User: How does this 64-residue minibinder sit on its target, a nuclear pore complex subunit from a Bacteroidales bacterium?

Target: MEGYFTAASEDSPSIMFDAEKGFIEIVGKSLPENANACYNPLFNLVKEYIKSPQQKTTVNLRLLYLNSSSAKKILEIITLLECLPKQGYDVDLLWHYNANDEDMHEEGEEFKRMTDLQVTLISEE

Starting design: PRRRRRRRFYILYLFRIILKIERYFASDPKHSSDTHFADKYFNFLDNFFDILLDIFDEEAKEEQ

This is the structural model for those sequences.
């Protein structure tokens, strides 16, 4: 199985993309010095994926912190996926936030307003 | 901090609108003759938003 994975570091999240399962996951703190270097590999993979996607694509986001440059890159990636529902594919974005983290809760609400994708906010204990 | 988050939201929301416009022009063969000029315009705006958001992130660090 060919997949993409980078491990988390102190300032960068883990990133996973599995084209066979239609699964994207970003987990951890995102404040990289170079957001383009961090996210462009995923962006390019998703750009190719949307040409022949799975019937269901899941985007799983579990962010503990998100700087503005990372938010811009994530917005670019999820905007690529917005064509898929129009073509009859299912795309679900799952935004996980810790129940005591109001900042990440509100960040998820803001992303929900910024995308045509269906966004489900999930409070975690 | 909440006023800063609200300004960040508007910046990102405006950037999203620009992304949607760029994609519209890129997907329409009728507009393909203008794609070189449009690419330069969108690249300029993309770089502008990168700089603006970097400044915003640096100001947040100074407040921490």
């Amino acid at each position: 199985m060919e997949g993409y994975f980078t491990a988390a570091s102190e300032d960068s999240p883990s990133i996973m993309f599995d084209a066979e399962k239609g699964f994207i996951e970003i987990v951890g703190k995102s404040l990289p010095e170079n957001a383009n270097a961090c996210y462009n590999p995923l962006f390019n993979l998703v750009k190719e994926y949307i040409k022949s996607p799975q019937q269901k694509t899941t985007v799983n986001l579990r962010l503990l912190y998100l700087n503005s440059s990372s938010a811009k890159k994530i917005l670019e990636i999820i905007t690529l996926l917005e064509c898929l529902p129009k073509q009859g594919y299912d795309v679900d974005l799952l935004w996980h936030y810790n129940a005591n983290d109001e900042d990440m809760h509100e960040e998820g609400e803001e992303f929900k307003r910024m995308t045509d994708l269906q966004v489900t906010l999930i409070s975690e204990e | 901090p909440r006023r800063r988050r609200r300004r960040r939201f508007y910046i990102l929301y405006l950037f999203r609108i620009i992304l949607k416009i760029e994609r519209y022009f890129a997907s329409d063969p009728k507009h393909s003759s203008d794609t070189h000029f449009a690419d330069k315009y969108f690249n300029f705006l993309d770089n502008f938003f990168d700089i603006l958001l970097d400044i915003f992130d640096e100001e947040a660090k100074e407040e921490q």

Advisor: All structures and binding effects discussed here are computed, not measured. The binder lays two helices against a mostly helical site. On its first helix, Phe9, Leu12, Phe15 and Leu19 cover a target patch that includes Ala71, Lys72, Thr79 and Met114, while Arg5, Arg8, Arg16 and Lys20 pair with surrounding acidic residues. On its second, Asp46 and Asp50 form salt bridges with target Lys72, Phe49 and Leu53 rest against that lysine, and Asp57 hydrogen-bonds to the backbone of target Ser68 and Ser69.

User: What does R8K do in the first helix?

Advisor: Predicted binding is unchanged. Lysine keeps the salt bridge to target Glu107 and the contact with Ser68, but loses arginine's hydrogen bond to the Leu66 backbone. That bond may be dispensable, or offset by new packing from binder Phe9. The edit is not kept.

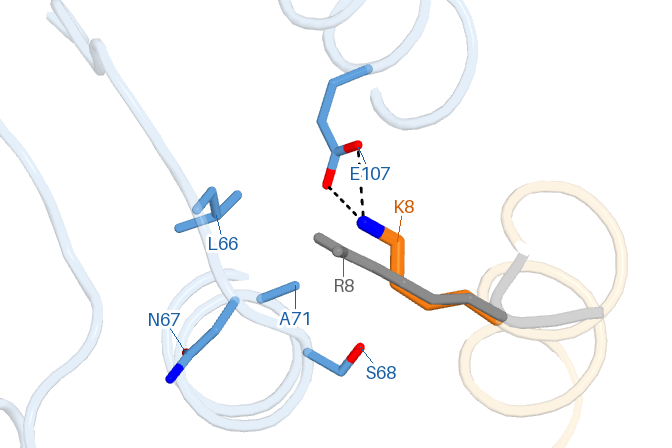
R8K near target Leu66, Ser68 and Glu107, with the old side chain gray, the new one orange and target residues blue. Each close-up shows one of several predicted models, with close polar atoms joined by dashes; the discussion ignores those that don't recur across predictions.

User: And D57N, in the second helix?

Advisor: This variant is a poorer predicted binder and is dropped. Aspartate hydrogen-bonds to the side chain of target Ser68 and the backbone of Ser68 and Ser69. Neutral asparagine may be a weaker partner for those groups, though the variant cannot be placed reliably enough to tell.

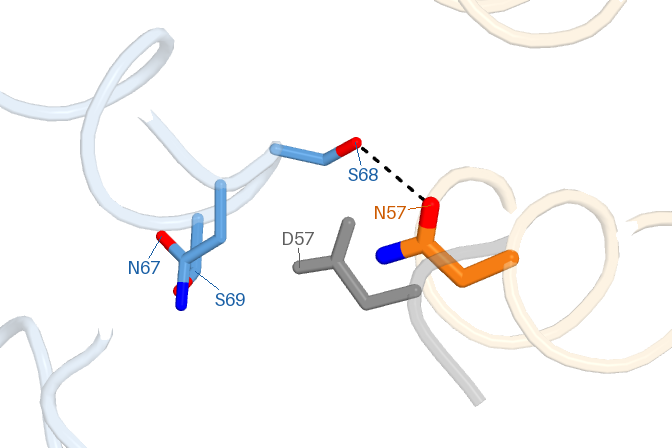
D57N beside target Asn67, Ser68 and Ser69.

User: What about R2H, near the binder's N-terminus?

Advisor: It is predicted to be tolerated, without benefit. Neither arginine nor histidine makes lasting contact with the target, and the starting design stays.

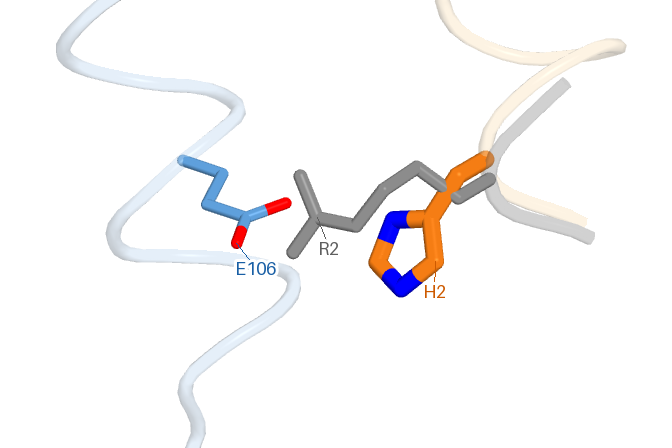
R2H with target Glu106.

User: How does Y13F fare in the first helix?

Advisor: Predicted binding is about the same. Both rings only graze target Arg113 and Met114, so the tyrosine hydroxyl seems to add little. The binder keeps Tyr13.

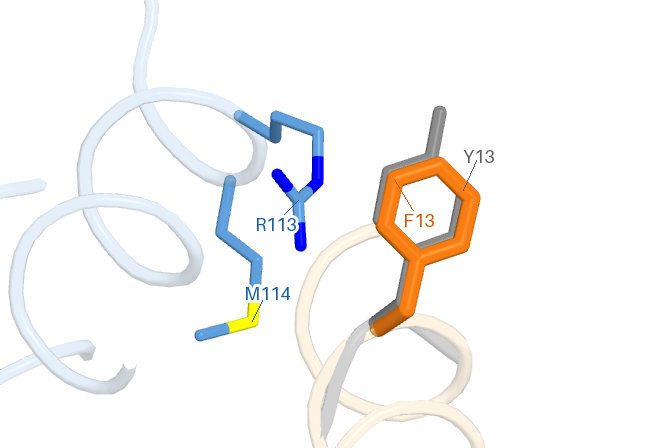
Y13F near target Arg113 and Met114.

User: What happens with L12R, next door?

Advisor: It is predicted to be severely damaging and is discarded. Leucine nestles among target Ala71, Lys72 and Met114, whereas the arginine variant has no dependable bound arrangement. A long, charged side chain probably fits badly in this largely nonpolar spot, where it would have to shed water.

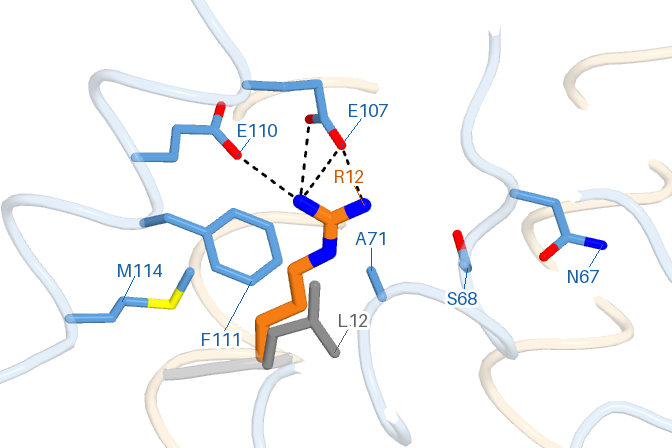
L12R among target Ala71, Glu107, Phe111 and Met114.

User: And F15I, a turn further along?

Advisor: Predicted binding is unchanged, so the binder retains Phe15. The ring lies against target Lys72 and Glu76, while isoleucine meets Lys72 and Leu75. Either hydrophobic shape appears to serve.

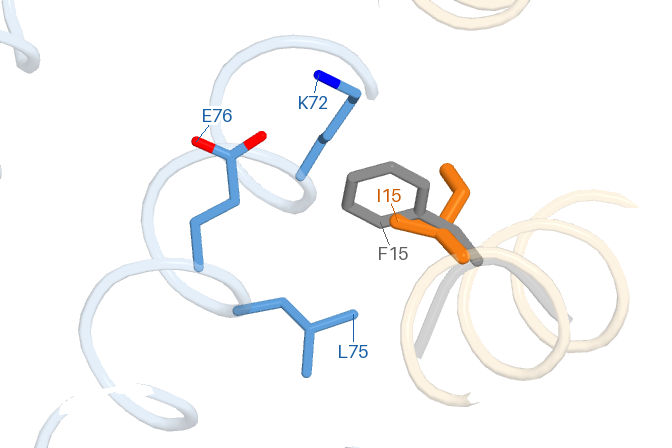
F15I beside target Lys72, Leu75 and Glu76.

User: What do D50P and L53Y do together in the second helix?

Advisor: Predicted binding is sharply reduced, and neither edit is kept. Binder Asp50 ordinarily pairs with target Lys72, and binder Leu53 rests on target Ser68 and Lys72. The variant's own contacts are uncertain. Proline removes the charge and may disrupt the helix, while tyrosine may crowd the interface, but their effects cannot be separated.

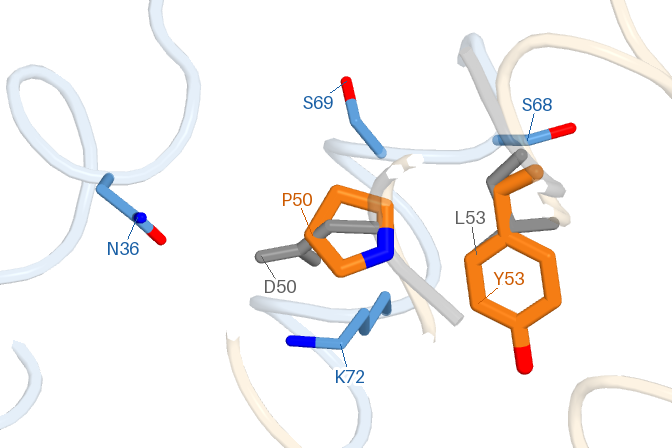
D50P and L53Y near target Asn36, Ser68, Ser69 and Lys72.

User: Back on the first helix, what about F9E?

Advisor: It is predicted to be tolerated, though it is not adopted. Phenylalanine lies across target Glu110, Arg113 and Met114. Glutamate gives up Met114 and sits near the like charge of Glu110, but gains a salt bridge to Arg113, which may balance those costs.

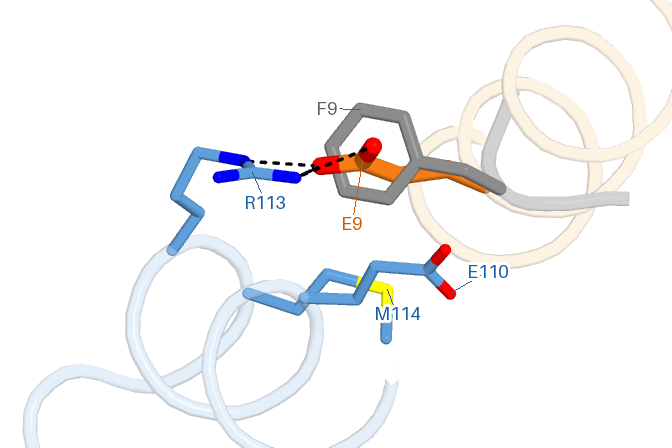
F9E with target Glu110, Arg113 and Met114.

User: How does R16K combined with I55A compare?

Advisor: Predicted binding is improved, making this the best design so far. Like arginine, Lys16 on the binder's first helix touches target Leu75, pairs with Glu82 and hydrogen-bonds to the Met114 backbone. It loses the salt bridge to target Asp116 and the packing against Met114, but adds packing and a hydrogen bond at Thr79.

On the second helix, position 55 makes no steady target contact with either side chain, although binder Asp50 and Asp57 gain hydrogen bonds to target Asn36 and Ser69, respectively. The binder may settle more favorably as a whole, and neither edit can take sole credit.

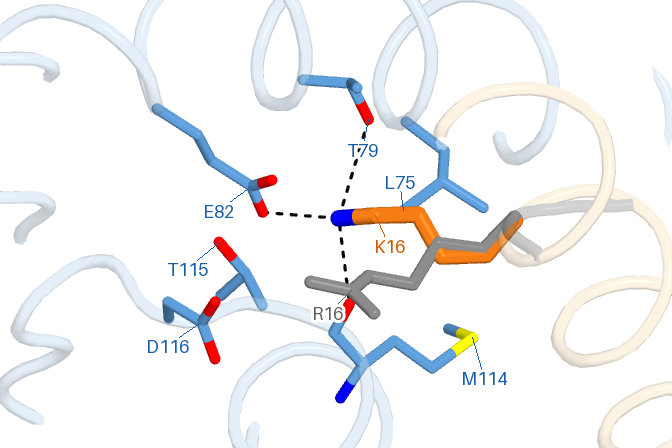
R16K among target Leu75, Thr79, Glu82, Met114 and Asp116.

User: What if R5K, Y13R and F56L are added to that design?

Advisor: The combination is predicted to be advantageous and becomes the best design so far. On the first helix, Lys5 keeps a salt bridge to target Asp103, hydrogen-bonds to its backbone, and pairs with Glu106 in place of Glu107 and Glu110. Binder Arg13 takes up target Glu110 and preserves tyrosine's contact with Met114, despite nearing the positive Arg113. On the second helix, Leu56 sits against target Ser68, which phenylalanine only brushes. Both charge pairing and closer fit could contribute, but no edit is isolated.

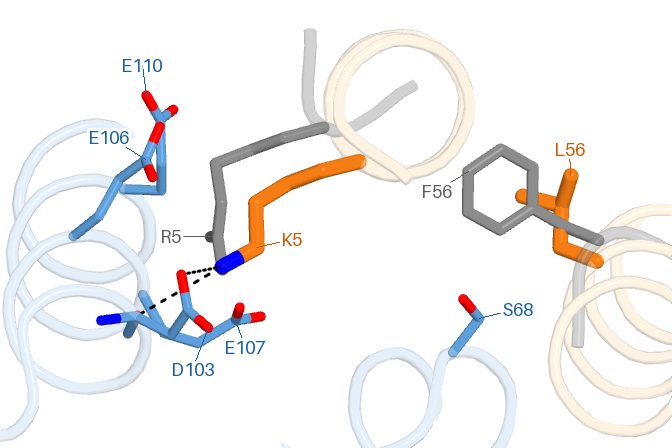
R5K and F56L with target Ser68, Asp103, Glu106, Glu107 and Glu110.

User: What about R23V, L53V and L56F together?

Advisor: This is a poorer predicted binder, so none is carried forward. Position 23 on the binder's first helix only skims target Thr79 either way. Binder Val53 keeps leucine's contacts with target Ser68 and Lys72 and adds Ser69, while the restored Phe56 hardly engages target Ser68. Binder Leu12 also loses touch with target Leu75. Looser packing or valine's low helix preference might be responsible, but the contacts single out no cause.

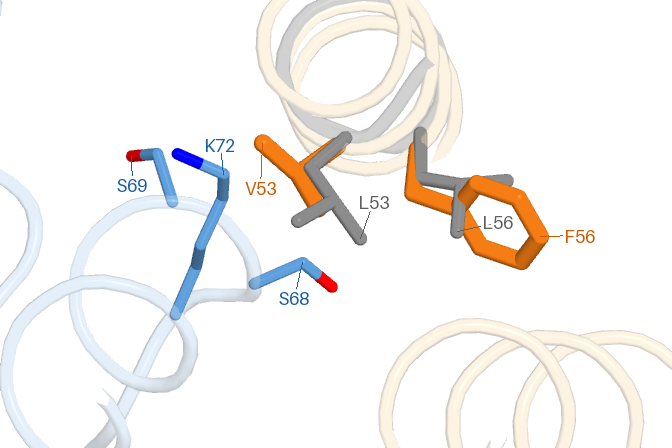
L53V and L56F beside target Ser68, Ser69 and Lys72.

User: And R23N alone?

Advisor: Predicted binding is unchanged, as is the best design so far. Arginine makes glancing contact with target Thr79 and Cys83, and asparagine with Thr79 alone, suggesting that this position contributes little here.

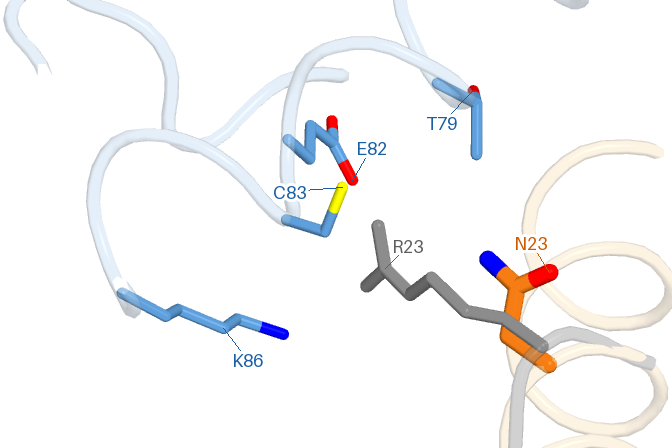
R23N near target Thr79, Glu82, Cys83 and Lys86.

User: What does R8H do?

Advisor: It gives a better predicted binder, now the best design so far. Histidine keeps arginine's packing and hydrogen bond with target Ser68, loses the bond to the Leu66 backbone, and replaces the Glu107 salt bridge with a hydrogen bond and packing. Binder Lys5 switches from target Asp103 and Glu106 to Glu107, and binder Leu19 reaches target Leu75. Since lysine at position 8 brings no gain in the starting design, a compact polar ring may suit this space better than a long positive chain.

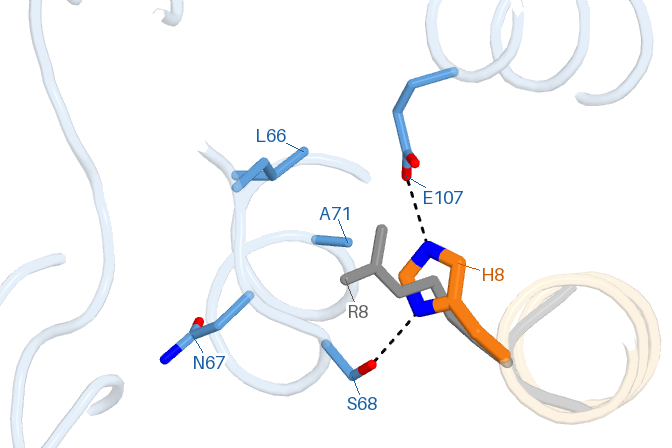
R8H with target Leu66, Ser68 and Glu107.

User: How about D28K, in the binder's loop?

Advisor: The charge reversal is predicted to be tolerated. Neither side chain holds a contact with the target, and the edit is left out.

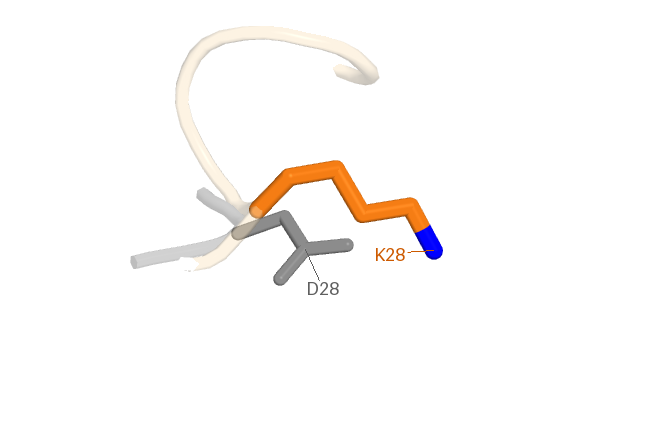
D28K, with no target residue close enough to be drawn.

User: What happens with L19V and D57E?

Advisor: Predicted binding is greatly reduced, and both edits are set aside. Binder Leu19 covers target Leu75, Glu76 and Thr79, while binder Asp57 hydrogen-bonds across target Asn67, Ser68 and Ser69. No trustworthy placement emerges for the variant. Valine may fall short of its patch, and glutamate may push the carboxylate too far out, but either or both could explain the loss.

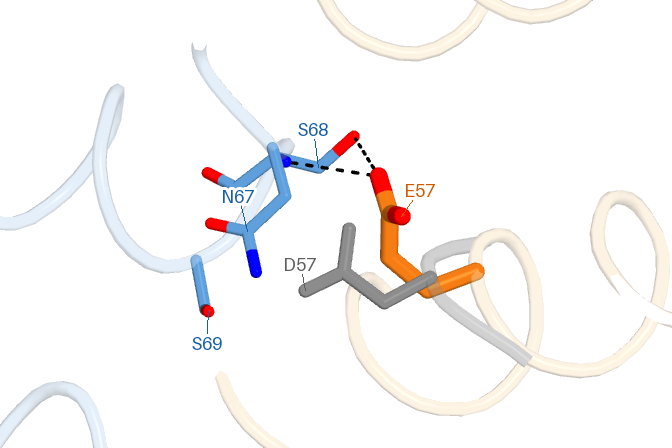
D57E beside target Asn67, Ser68 and Ser69.

User: And D39K, in the second helix?

Advisor: Predicted binding stays level, consistent with neither aspartate nor lysine steadily engaging the target. The binder keeps Asp39.

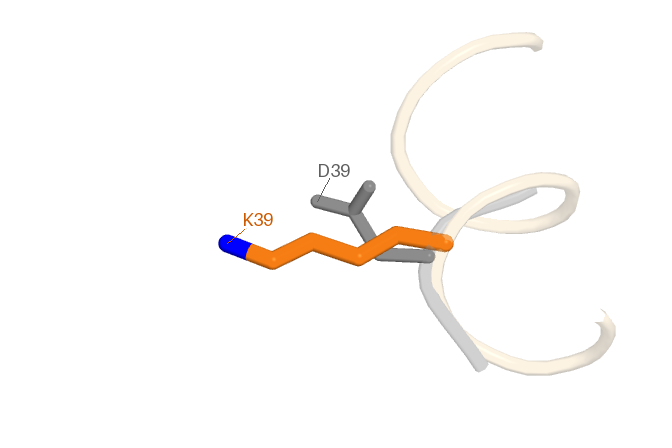
D39K, with no target residue near enough to appear.

User: Which design comes out best overall?

Advisor: The one carrying R5K, R8H, Y13R, R16K, I55A and F56L. It is a far better predicted binder than the start, with a confidently modelled interface.

Final design: PRRRKRRHFYILRLFKIILKIERYFASDPKHSSDTHFADKYFNFLDNFFDILLDALDEEAKEEQ

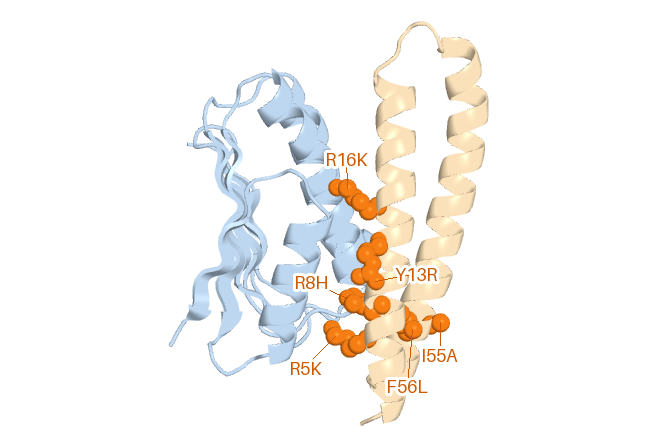
The whole final complex, with the target pale blue, the binder pale orange and side chains that differ from the start as orange spheres.

User: So what does this target want from a binder?

Advisor: The predictions favor a hydrophobic center bordered by well-placed polar groups. Single edits make the clearest case for three binder residues: nonpolar Leu12 against target Ala71, Leu75 and Met114; negatively charged Asp57 at target Asn67 to Ser69; and His8 between target Ser68 and Glu107.

Contacts and combined edits give less direct support for leucines at binder positions 19, 53 and 56, and for binder Phe49, Asp46 and Asp50 around target Lys72. They likewise favor positive side chains at binder positions 5, 13 and 16, facing target Glu107, Glu110 and Glu82, respectively. Binder positions 2, 9, 15, 23, 28 and 39 each accept the substitution tried there alone.

The predictions argue against arginine at binder position 12 and neutral asparagine at 57. They also disfavor D50P with L53Y, L19V with D57E, and R23V with L53V and L56F, so helix-breaking residues and changes of size at the packed positions call for caution.